# A nanobody against the YafQ toxin

The site on YafQ, the toxin of the gammaproteobacterial YafQ-DinJ toxin-antitoxin system, posed a mixed chemical problem. Aromatic and aliphatic side chains lay among charges of both signs, so a binder had to cover greasy surface while accommodating the polar groups around it.

Target sequence: MRSLLRHKLFIKDMRNVRLTDTQSAKLFLYVAALLNAQALPPEARDHALHGEWSDFRECHLSGDVLLIYKIDDRQLHLTRLGSHAQLFKNM

Starting nanobody: EVQLVESGGGLVQPGRSLTLSCAASGFTIDDYSMGWYRQAPGKQRELVAAIFDDYTKYADSVKGRFTISRDNAKNSIYLQMNSLRPEDTALYYCALSRGYGPVKSLGGYDYWGQGTQVTVSS

Every structure and binding effect described here was computed rather than measured. Residues are numbered sequentially along each chain, without an antibody numbering scheme. Each candidate was a mutant of the reference, meaning the best nanobody up to that point.

## CDR3 and CDR2 at the target's tail and aromatic patch

With glycine 99 to glutamate, predicted binding weakened sharply. Gly99 in CDR3 had lain lightly against the target's C-terminal tail, from Gln86 to Lys89. The mutant could not be placed reliably, so poor accommodation of a long, acidic side chain was only an inference. The starting design remained the reference.

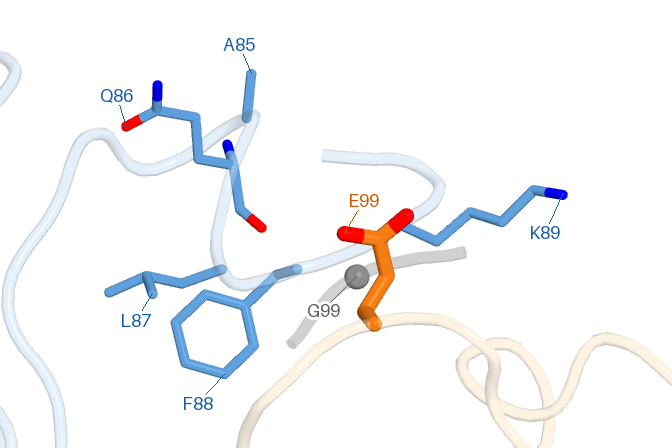
Glycine 99 to glutamate beside target Ala85 through Lys89, with the old residue gray, the new one orange and the target blue. Only one of the repeated predictions is pictured each time, with dashes for its possible hydrogen bonds; the description keeps to bonds found in a majority of the models.

The variant carrying phenylalanine 52 to isoleucine had far lower predicted affinity than the reference and was dropped. Phe52 in CDR2 had rested against target Trp53, Phe56 and Arg80. No dependable complex emerged with isoleucine, suggesting that a shorter, branched side chain could not replace a flat ring on this patch.

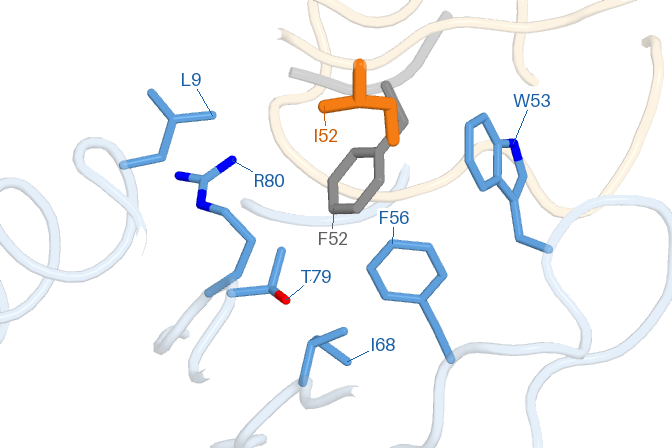
Phenylalanine 52 to isoleucine among target Trp53, Phe56, Thr79 and Arg80.

The binding prediction for isoleucine 51 to leucine was a large gain. Either CDR2 side chain only grazed target Trp53, but the binder's neighbouring Phe52 now also reached target Thr79. Moving the side-chain branch away from the backbone may have let this loop settle differently. This candidate became the reference.

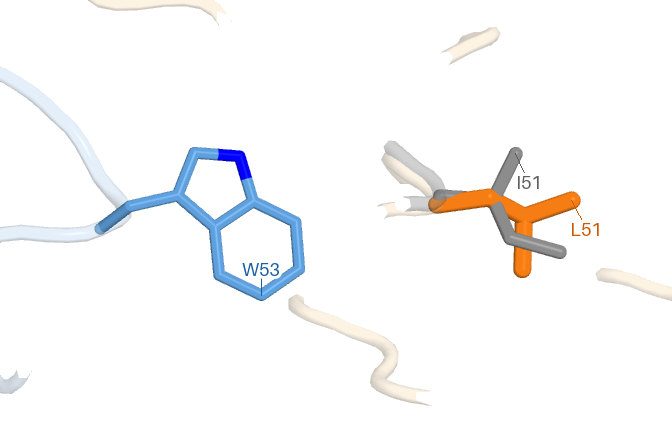
Isoleucine 51 to leucine near target Trp53.

## Charged positions around the interface

With aspartate 31 to serine and aspartate 110 to asparagine, modelled binding fell steeply. In CDR1, Ser31 kept little of the aspartate's contact with target Leu9. In CDR3, Asn110 hydrogen-bonded to the backbone of target Asn90, where Asp110 had lacked a steady partner. Neither mutation could be blamed separately, and both were discarded.

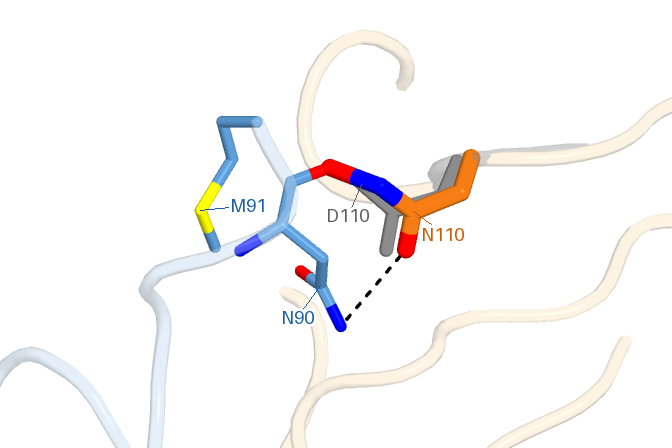
Aspartate 110 to asparagine beside target Asn90 and Met91.

Changing aspartate 53 to leucine raised predicted affinity above the reference. This CDR2 position gave up a salt bridge to target Arg80, but stayed against target His7, Leu9 and Arg80 and added Thr79. Nonpolar coverage apparently outweighed both the ion pair and the contacts that binder Asp54 and Tyr55 lost with target His7. Leu53 was carried forward.

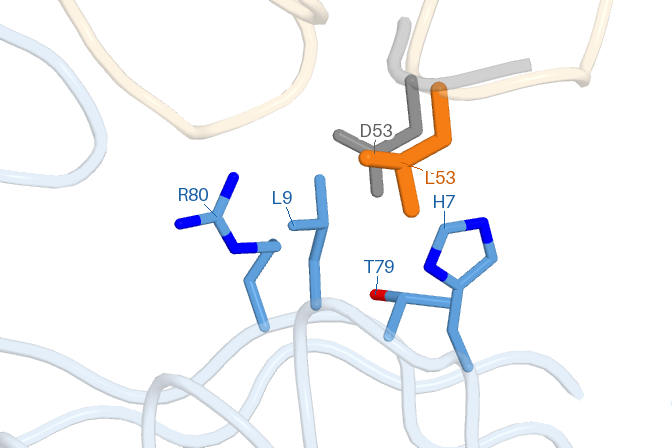
Aspartate 53 to leucine against target His7, Leu9, Thr79 and Arg80.

## The CDR3 loop and its neighbours

The computed verdict on glycine 107 to aspartate was essentially no change. Neither CDR3 residue held a steady target contact, which fitted the neutral result, although binder Lys57 moved near the like-charged target Lys70. The reference kept glycine.

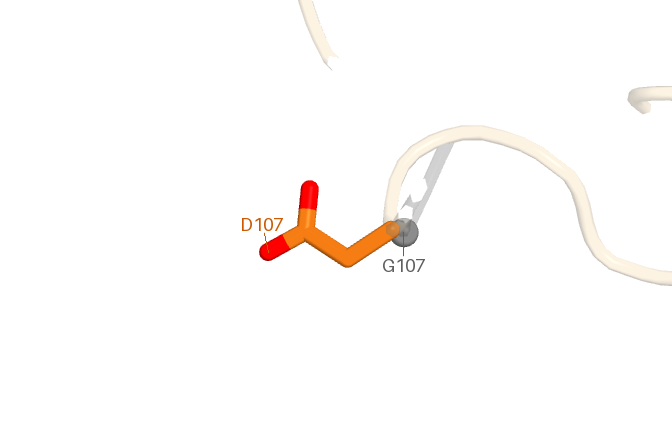
Glycine 107 to aspartate, with no target residue close enough to draw.

With valine 103 to lysine, predicted binding became much weaker. Val103 had skimmed target Glu52 and Trp53, whereas lysine hydrogen-bonded to the backbone of target Leu87 and the nanobody shifted. Binder Leu53 left target Arg80, binder Tyr55 left target Thr79, and binder Tyr100 lost its backbone bond to target Leu87. The new bond seemed a poor exchange, and valine stayed.

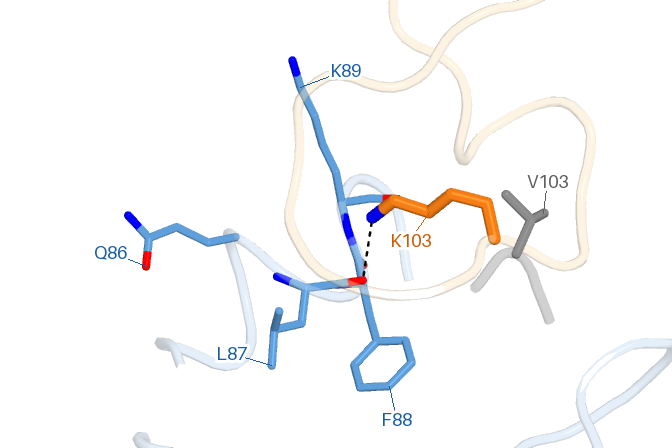
Valine 103 to lysine beside target Gln86 through Lys89.

The variant combining leucine 51 to isoleucine with glycine 99 to asparagine fell far below the reference in predicted affinity. Unlike glycine, Asn99 lay firmly against target Phe88 and Lys89, bonding to the latter's backbone, while binder Asp110 formed a salt bridge with that lysine. However, binder Phe52 lost target Thr79, binder Tyr100 lost its backbone bond to target Leu87, and binder Lys57 approached target Lys70. The reversion may have undone the earlier gain, but its share was not isolated. Neither mutation was kept.

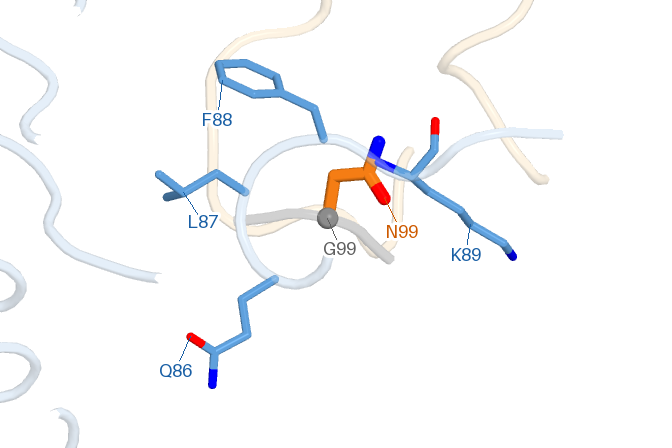
Glycine 99 to asparagine alongside target Gln86 through Lys89.

The binding prediction for leucine 53 to arginine was a large loss. Leucine had covered target His7, Leu9, Thr79 and Arg80, while arginine yielded no trustworthy arrangement. Repulsion from target Arg80 was a plausible cause, since both acidic and neutral residues had fared better here. Leu53 remained.

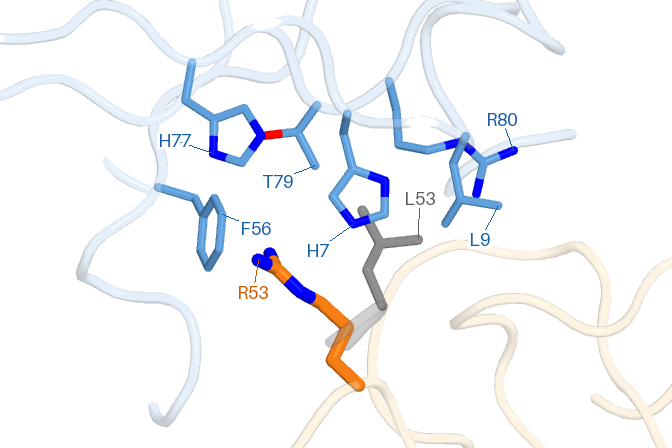
Leucine 53 to arginine near target His7, Leu9, Thr79 and Arg80.

With tyrosine 32 to arginine and glycine 99 to asparagine, modelled binding improved. Position 32 in CDR1 had no steady target contact before or after. Asn99 hydrogen-bonded to the backbone of target Ala85, Phe88 and Lys89, a role suited to an amide that can both donate and accept. Binder Gly107, Tyr109 and Asp110 also engaged target Lys89, although binder Tyr100 released target Leu87. The contacts pointed toward Asn99, but it was never tested alone. Both mutations entered the reference.

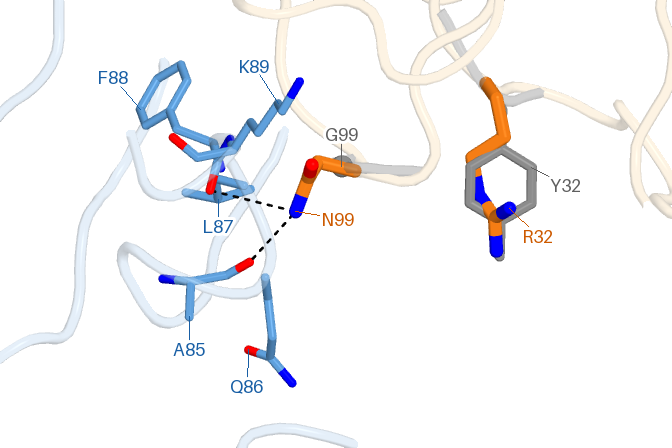
Glycine 99 to asparagine and tyrosine 32 to arginine, with target Ala85 through Lys89.

Mutating proline 102 to phenylalanine left predicted affinity far below the reference. Pro102 had nestled against target Leu49, Trp53 and Ile68, and the mutant had no reliable placement. The larger ring may have overfilled this hydrophobic spot, or CDR3 may have needed proline's rigidity. Proline was retained.

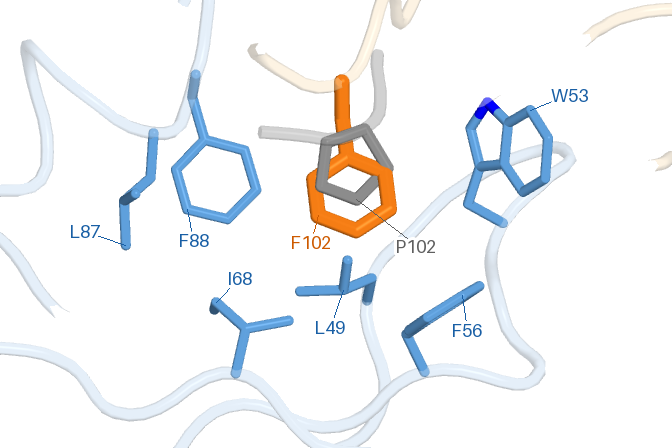
Proline 102 to phenylalanine among target Leu49, Trp53 and Ile68.

For glycine 107 to aspartate on the updated reference, the prediction was about the same binding. The hydrogen bond from this position to target Lys89 used the binder's backbone, so it survived the mutation. An added contact with target Met91 brought no evident benefit, and the reference stood.

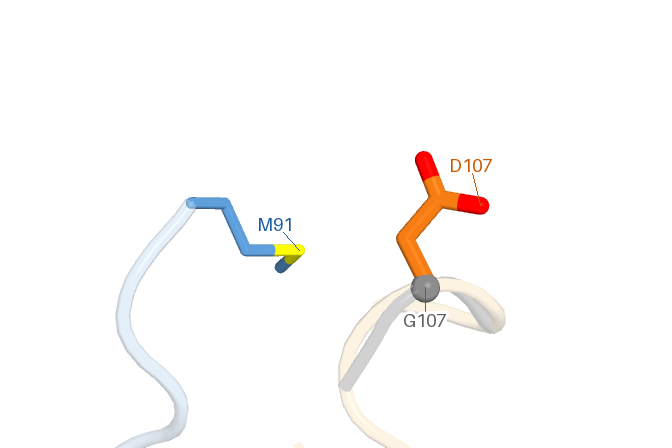
Glycine 107 to aspartate near target Met91.

## The CDR2 face and the loops around it

With phenylalanine 52 to glutamine, tyrosine 55 to phenylalanine, lysine 57 to leucine and asparagine 99 to serine, predicted binding weakened greatly. The nanobody sat differently: Gln52 lost the aromatic patch, Leu57 lacked the salt bridge to target Asp55, and Ser99 let go of the tail. Phe55 still touched target His77 but had no hydroxyl to bond with it. The individual costs could not be separated, and the candidate was dropped.

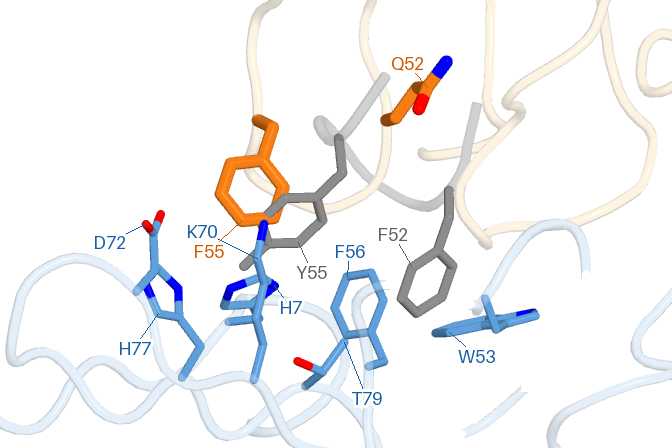
Tyrosine 55 to phenylalanine and phenylalanine 52 to glutamine, with target His7, Trp53, Phe56, Lys70 and His77.

The variant with leucine 51 to isoleucine and tyrosine 109 to isoleucine had much lower computed affinity than the reference and was set aside. Local contacts did not explain this, since position 51 still grazed target Trp53 and the backbone at 109 still bonded to target Lys89. The losses lay elsewhere: binder Tyr37, Pro102 and Lys104 gave up interactions with target Glu52, Ile68 and Glu58, respectively.

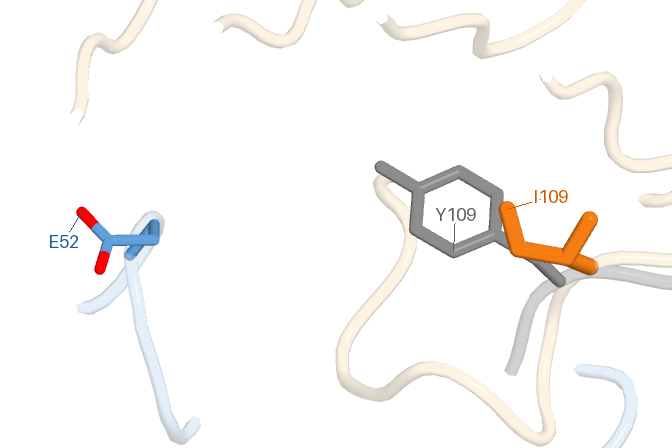
Tyrosine 109 to isoleucine, shown with target Glu52.

The binding prediction for aspartate 31 to proline with tyrosine 55 to aspartate was a heavy loss. Pro31 preserved contact with target Leu9. Asp55 on the binder gained a salt bridge to target Lys70 but lost tyrosine's contacts with target His77 and Thr79. Binder Phe52 and Pro102 also parted from target Thr79 and Ile68, respectively. An ion pair probably could not replace the ring and hydroxyl, though proline may have contributed. Both mutations were rejected.

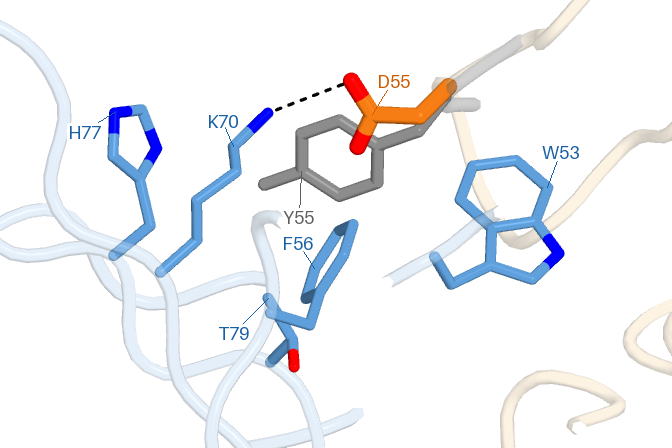
Tyrosine 55 to aspartate among target Trp53, Phe56, Lys70, His77 and Thr79.

With aspartate 31 to glycine, serine 33 to threonine, leucine 51 to isoleucine and tyrosine 100 to serine, predicted binding improved. Gly31 largely withdrew from target Leu9, while Thr33 and Ile51 only brushed target Trp53. Ser100 lost tyrosine's packing against target Arg80 and Gln86, but kept the backbone pairing with Gln86 and bonded to that backbone through its hydroxyl.

Binder Asp30 gained a salt bridge to target Lys8, and binder Tyr55 a hydrogen bond to target His7. Against this, binder Arg32 neared target Arg80, binder Phe52 left target Thr79, and binder Tyr37 and Lys57 lost contacts with target Glu52. No single mutation could be credited, but Leu51 was evidently dispensable in this setting. All four were kept.

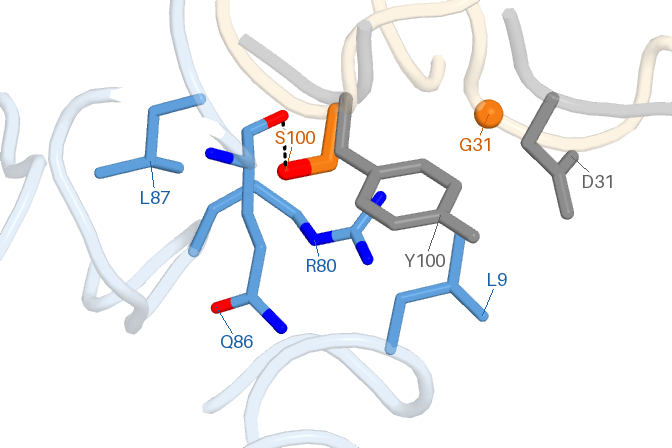
Tyrosine 100 to serine and aspartate 31 to glycine, with target Leu9, Arg80, Gln86 and Leu87.

## The whole interface

That candidate was the best overall, with a confidently modelled interface and far better predicted binding than the start.

Final nanobody: EVQLVESGGGLVQPGRSLTLSCAASGFTIDGRTMGWYRQAPGKQRELVAAIFLDYTKYADSVKGRFTISRDNAKNSIYLQMNSLRPEDTALYYCALSRNSGPVKSLGGYDYWGQGTQVTVSS

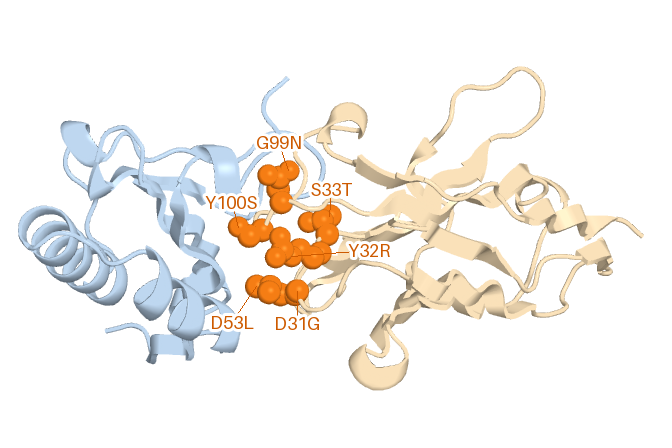
The final complex, with the target pale blue, the binder pale orange and side chains that differ from the start as orange spheres.

The predictions favored aromatic residues at binder positions 52 and 55 over target Trp53 and Phe56, with Tyr55 also bonding to the target's histidines, and a nonpolar leucine at 53. In CDR3 they favored compact Pro102 on the hydrophobic patch and, in combination with other mutations, small polar Asn99 and Ser100 bonding to the tail's backbone alongside Gly101. Binder Asp30, Lys57, Lys104 and Asp110 supplied complementary charges for target Lys8, Asp55, Glu58 and Lys89, respectively.

The predictions disfavored removing the CDR2 rings, adding positive charge at binder positions 53 or 103, and placing glutamate at 99 or a bulky ring at 102. Aspartate at 107 made little difference, and the value of leucine at 51 appeared to depend on the surrounding sequence. A new hydrogen bond or salt bridge was not enough to predict a gain, particularly when it came at the expense of the central hydrophobic contacts.